The target is a WXG100 family type VII secretion protein from Microbacterium, or possibly one domain of it. Its site is a long, mostly helical surface where leucines, valines and aromatic rings lie among charged side chains.

Target sequence: MPYPRGRGEADDGRMPPLLCTPPSTVTLEIVVRELDALAVRLDDLIARTRTLGERTDWQAEAAREFHTAATAWAGRVGALACTLAQVRFSAGAALQLQRWRAETDCA

The starting design was an 81-residue minibinder with three helices: MKAKKLKKLAKKLVKKIEGDDGDDDDLEKEAKELVKKSKKYILKVVNESADDILKKLRKSANDEEYKKIAKILEELIKQLK

The two are predicted to dock like this:
């Protein structure tokens, strides 16, 4: 591994660190981070919905109806999570390609 | 918007970078659009699914059970924004 050259922003008048990052790379980093956050929130939503029945004093018929509806809902939201994972994978691939190009262009 | 279109938008970003097609401003705009459309699509599906739950529940739940679940679902969906 080559010896790193950068020392941080405090260096007096020297070349900046070896990174020059185009705005689109920074934006892609934010996008990947936001898609990851959405995925976490979606998983949390699924988990919390599954416990909703425990927090409600139901009549028996209403409890069974909620359980059936919540199961179908969880399946639908699970399919949504799968779609989001595929979108996130593509965004991550775009980020990797842009980082590679940025490193090549700045070298 | 359907899941297929959202996936296509994400793949378009990859294709543009691979082909060195489009400037940095275009890539930035498309990347921001991807997040915007992903959030919009997620909220649409979740709201439709919540409406389906509440519609089915209205037939068997009393008013207090219904209102409690509706409020909790509203709060959960709000956290996706």
């Amino acid at each position: 591994m080559p010896y790193p050259r950068g020392r941080g922003e405090a260096d007096d008048g020297r070349m900046p660190p070896l990174l020059c990052t185009p705005p689109s790379t920074v934006t892609l980093e934010i996008v990947v981070r936001e898609l990851d956050a959405l995925a976490v929130r979606l998983d949390d939503l699924i988990a919390r919905t599954r416990t909703l029945g425990e927090r409600t004093d139901w009549q028996a018929e209403a409890a069974r109806e909620f359980h059936t509806a919540a199961t179908a809902w969880a399946g639908r939201v699970g399919a949504l999570a799968c779609t989001l994972a595929q979108v996130r994978f593509s965004a991550g691939a775009a980020l990797q390609l842009q980082r590679w190009r940025a490193e090549t262009d700045c070298a | 918007m359907k899941a297929k279109k959202l996936k296509k938008l994400a793949k378009k970003l990859v294709k543009k970078i691979e082909g060195d097609d489009g400037d940095d401003d275009d890539l930035e705009k498309e990347a921001k659009e991807l997040v915007k459309k992903s959030k919009k699509y997620i909220l649409k599906v979740v709201n439709e699914s919540a409406d389906d739950i509440l519609k089915k529940l209205r037939k068997s739940a009393n008013d207090e059970e219904y209102k409690k679940i509706a409020k909790i679902l509203e709060e959960l969906i709000k956290q996706l924004k």

Every structure and outcome here came from computer prediction, and nothing was measured at the bench. Each trial altered the parent sequence, meaning the best design up to that point.

## Trial 1: E48D and I69T

E48, in the binder's second helix, grazed target R76, while I69, in the third, packed against target W58 and F66. The variant was a poorer predicted binder. D48 made no steady contact, and T69 only brushed target L52, T56 and W58. Small, polar threonine may have covered the aromatic patch less well, though either replacement could be responsible.

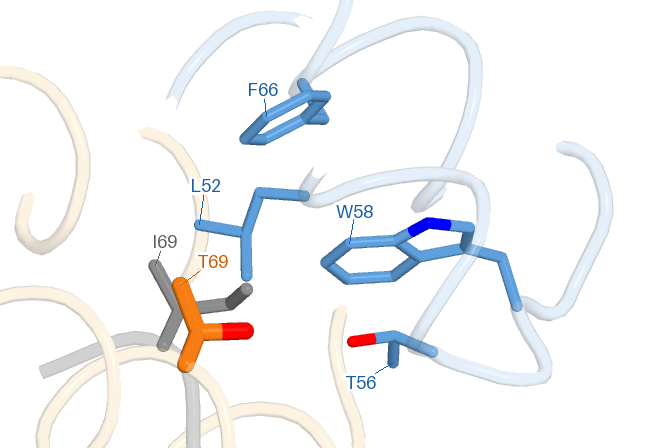
I69T near target L52, T56, W58 and F66, with the old side chain gray, the new one orange and target residues blue. These views use one predicted model apiece and draw its polar contacts as dashes; a bond that most other predictions lack is treated as absent in the text.

## Trial 2: A10G and K39E

A10, in the first helix, rested on target V87. K39, in the second, formed a salt bridge with target E34 and touched L38. This pair was predicted to be advantageous and entered the parent sequence. G10 skimmed target S90, E39 kept only the L38 contact, and binder K7 lost its hydrogen bond to target Q86. These losses do not explain the gain.

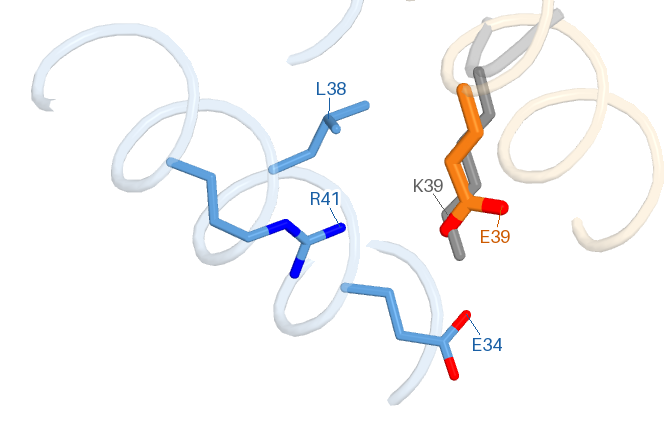
K39E beside target E34, L38 and R41.

## Trial 3: Y41I

The binder's Y41, in the second helix, lay against target L80. With isoleucine there, the design was far inferior by the score, and the complex could not be modelled reliably. The broad ring probably supplied packing that a shorter, branched side chain could not.

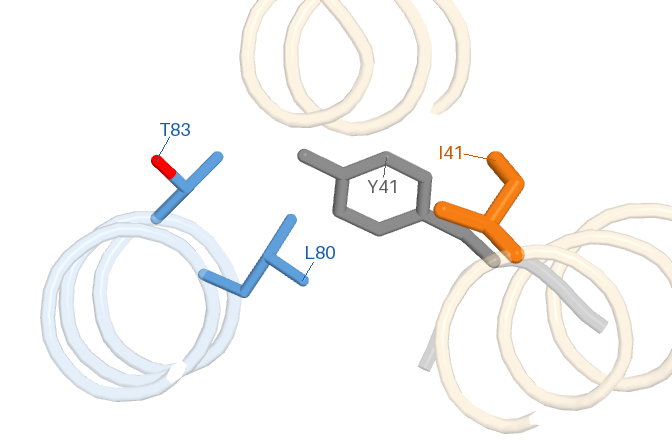
Y41I near target L80 and T83.

## Trial 4: E28P and I69V

Binder E28, early in the second helix, touched target T27, and I69 sat on target W58. The two replacements were predicted to be severely damaging. P28 hardly reached T27, V69 met target F66 instead, and binder D20 lost its salt bridge to target R101. Proline may have distorted the helix, although shrinking I69 could also have contributed.

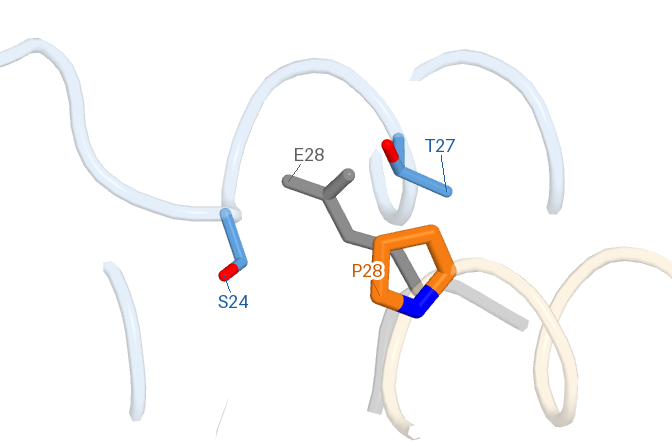
E28P near target S24 and T27.

## Trial 5: K7I

In the binder's first helix, K7 stretched across target T83 and Q86. Isoleucine made a much poorer predicted binder, with no trustworthy placement on the target. These polar neighbours may suit a long, flexible lysine better than a stubby hydrocarbon.

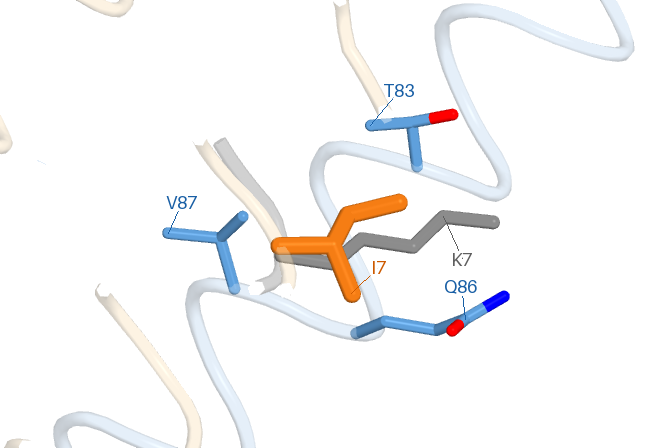
K7I, overlaid on the parent's pose, with target T83, Q86 and V87.

## Trial 6: A50L

Midway along the binder's second helix, A50 nestled against target W73. Leucine was predicted to be highly damaging and left the binding position uncertain. There was probably little room for more than a methyl group.

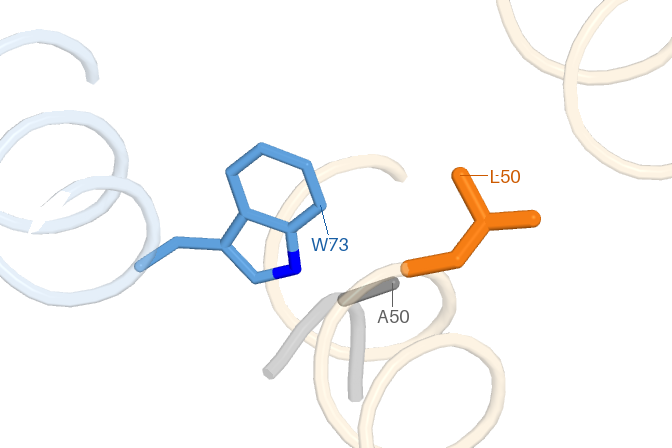
A50L beside target W73.

## Trial 7: K7R and I53L

Binder K7 contacted target T83 and Q86, while I53, in the second helix, contacted target A69 and W73. By the score, the result was far inferior. R7 retained only Q86, whereas L53 added target F66 and A70. Losing T83 may have mattered, but the replacements were not tested separately.

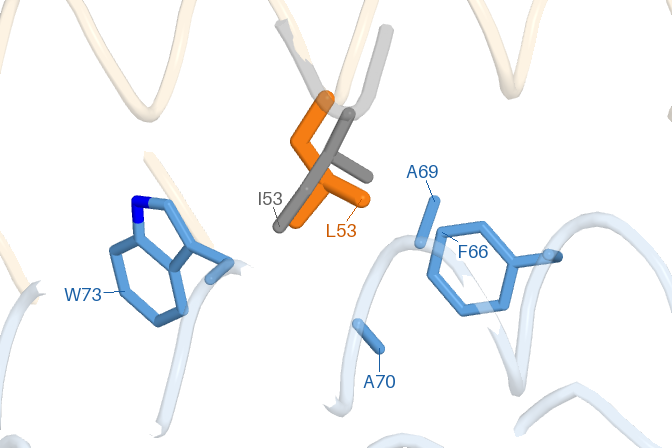
I53L among target F66, A69, A70 and W73.

## Trial 8: V46Y

V46, in the binder's second helix, packed against target L45 and W73. The tyrosine variant was a much poorer predicted binder. Y46 kept only W73, and the binder shifted, rearranging the first helix's contacts. The ring was likely too bulky for this spot.

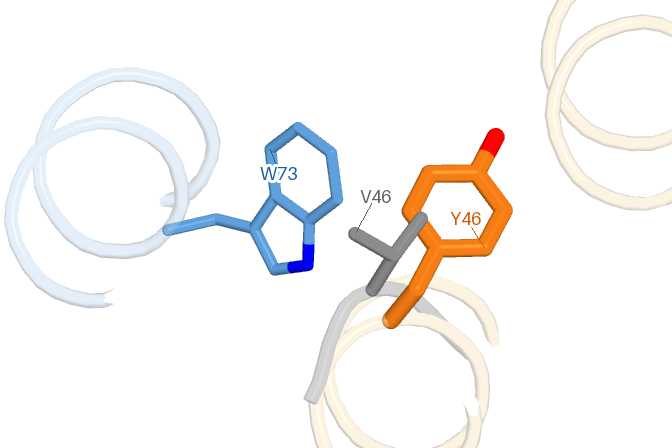
V46Y near target W73, with the old binder overlaid on the new pose.

## Trial 9: L34Y and K56H

Both positions lay in the binder's second helix, L34 against target V87 and K56 just within reach of target E65 and A69. Together, the replacements were predicted to do heavy damage. H56 gained a hydrogen bond to E65 and Y34 stayed on V87, but the first helix lost contacts with target V87 and A94. The larger tyrosine may have nudged it aside.

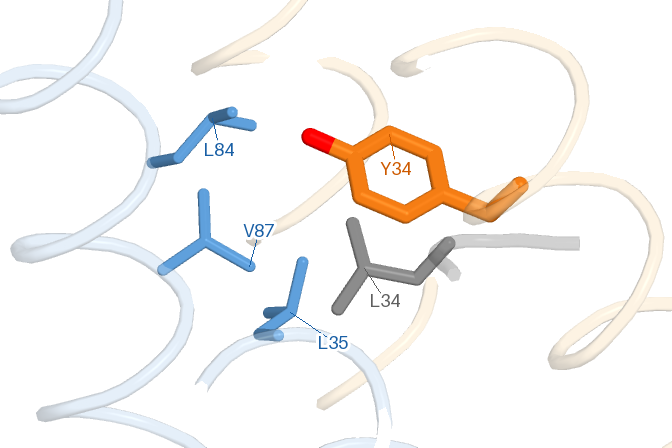
L34Y near target L35, L84 and V87.

## Trial 10: S49I and I53F

In the second helix, binder S49 touched target W73 and hydrogen-bonded to R76, while I53 met target A69 and W73. The variant was superior by the score and became the parent sequence. I49 gave up the hydrogen bond but added target V77, and F53 extended to target F66 and A70. Fuller coverage of this hydrophobic patch plausibly helped. Yet L53 had reached the same residues in a losing pair, so F53 alone cannot be credited.

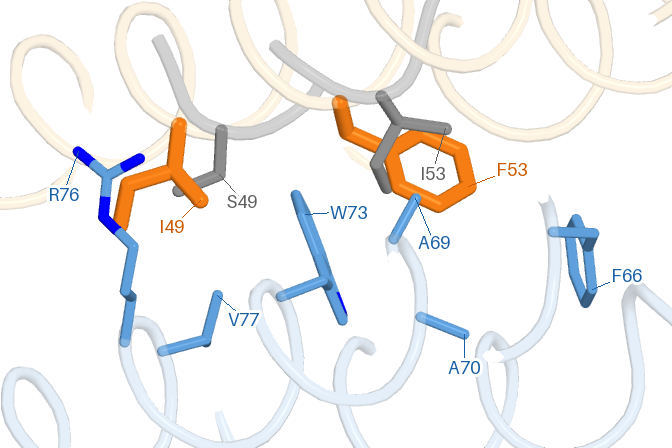
I53F and S49I against target F66, A69, A70, W73, R76 and V77.

## Trial 11: D20Y and L73F

D20, in the binder's first loop, formed a salt bridge with target R101, and L73, in the third helix, touched target W73. The outcome was a poorer predicted binder. Y20 lay against target P23 and R101, and F73 added target T49 and L52. The extra packing perhaps failed to repay the lost charge pair and binder D24's lost hydrogen bonds to target S24.

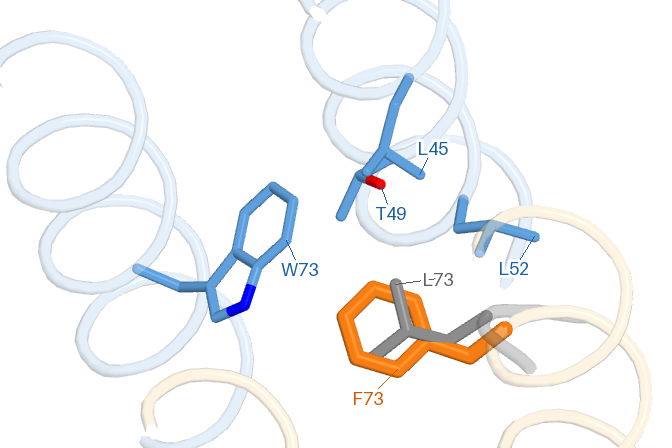
L73F near target L45, T49, L52 and W73.

## Trial 12: E28R and V35N

Along the second helix, binder E28 touched target P23 and S24 and hydrogen-bonded to T27, while V35 packed against target V31, E34 and L35. This combination was far inferior by the score, and no dependable complex emerged. Either reversing the charge or placing a polar amide against hydrophobic residues could have been the cause.

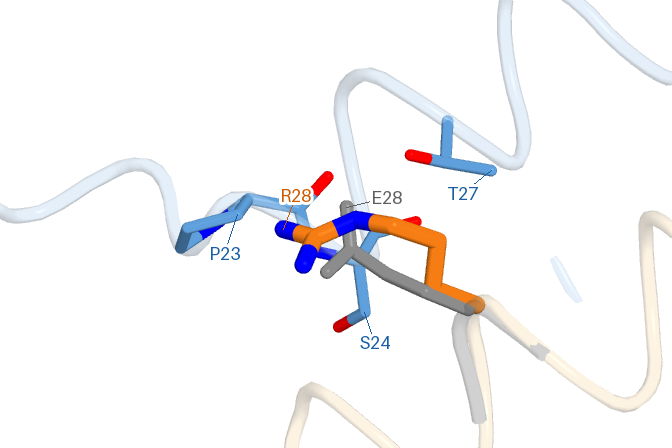
E28R, overlaid on the parent's pose, with target P23, S24 and T27.

## Trial 13: E18S and V35A

E18, late in the binder's first helix, leaned on target L97, and V35 on target V31, E34 and L35. The pair was predicted to be tolerated, but without a clear gain it was not kept. S18 scarcely reached L97, and A35 retained only V31. A new salt bridge from binder E39 to target R41 may have offset the losses, including binder D20's bridge to target R101.

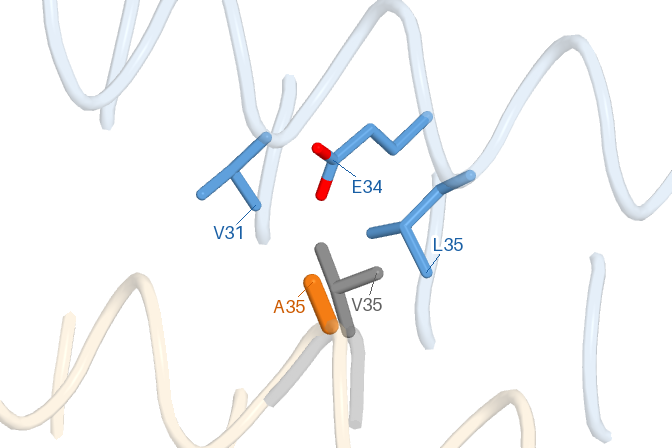
V35A beside target V31, E34 and L35.

## Trial 14: V14Q and A31S

Binder V14, in the first helix, packed against target S90 and A94. A31, in the second, lightly brushed target T27, L28 and V31. The variant was about equal by the score, so the parent sequence stayed. Q14 met target S90 and A93, and S31 remained just as peripheral as alanine. Both positions seemed able to accommodate a polar group.

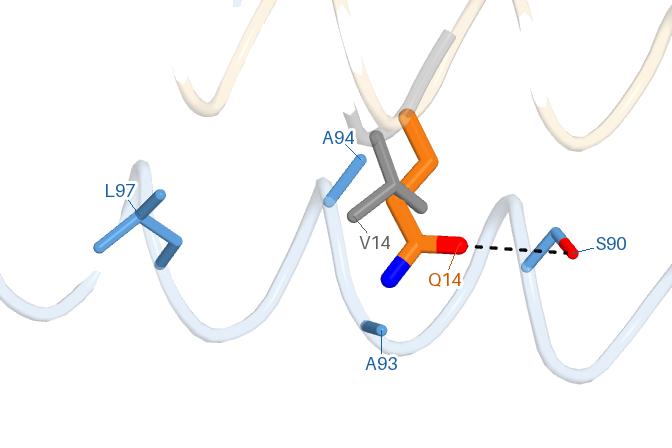
V14Q near target S90, A93, A94 and L97.

## Trial 15: L34V and Q79A

The binder's L34 sat on target V87, while Q79, near the end of the third helix, grazed target R41 and D44. Shortening both gave a much poorer predicted binder whose placement was unreliable. Since Q79 made so little contact, the loss of leucine's reach is the likelier cause, though it was not isolated.

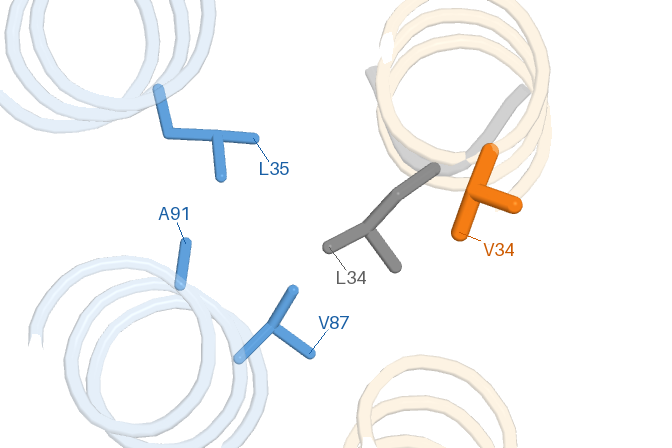
L34V, overlaid on the parent's pose, with target L35, V87 and A91.

## Trial 16: L76Y

L76, in the binder's third helix, packed against target L45 and R48. Tyrosine was predicted to be advantageous and was kept. Y76 left L45, stayed against R48 and hydrogen-bonded to target R55. It likely suited this arginine-lined edge by offering both a flat packing surface and a polar tip.

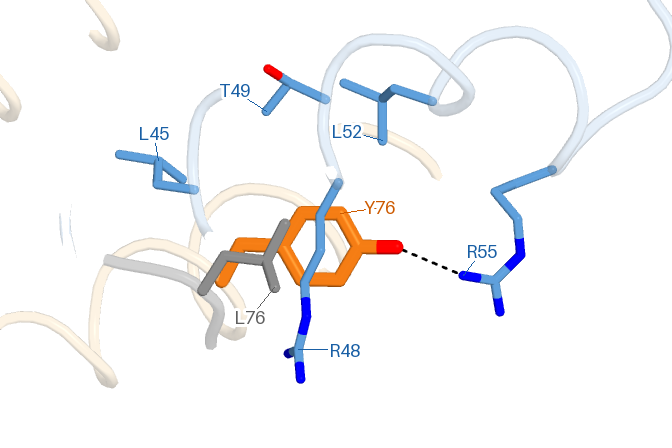
L76Y among target L45, R48, T49, L52 and R55.

## What the predictions favor

The best design combined A10G, K39E, S49I, I53F and L76Y. It was a far better predicted binder than the start, with a confidently modelled interface.

Final sequence: MKAKKLKKLGKKLVKKIEGDDGDDDDLEKEAKELVKKSEKYILKVVNEIADDFLKKLRKSANDEEYKKIAKILEEYIKQLK

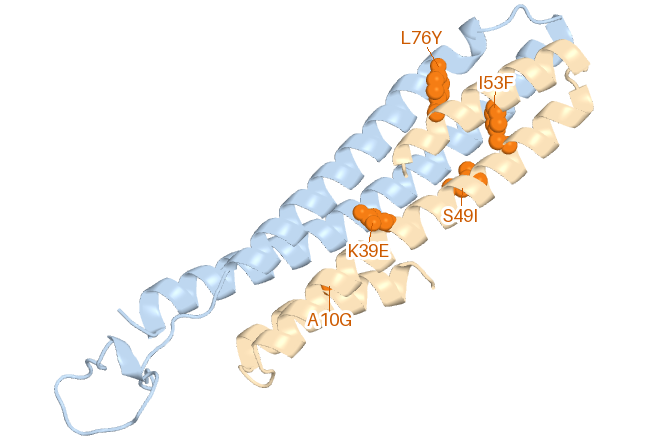
The final complex, with the target pale blue, the binder pale orange and side chains that differ from the start as orange spheres.

The predictions favor a hydrophobic second helix, with binder L34 on target V87, Y41 and I42 on target L80, and the I49 and F53 pair around target W73. Nearby, binder positions 46 and 50 appear to need small side chains such as valine and alanine. Toward the edges, the preference is for lysine at binder position 7, isoleucine at 69 near target W58, and tyrosine at 76 reaching target R55. Binder E28 also looks worth keeping, although it was only replaced in pairs.

Binder positions 14, 18 and 31 seem more forgiving. The changes to avoid are added bulk at 46 or 50, isoleucine at 7 or 41, and probably resizing L34 or making 35 polar. Extra contacts alone did not ensure better predicted binding.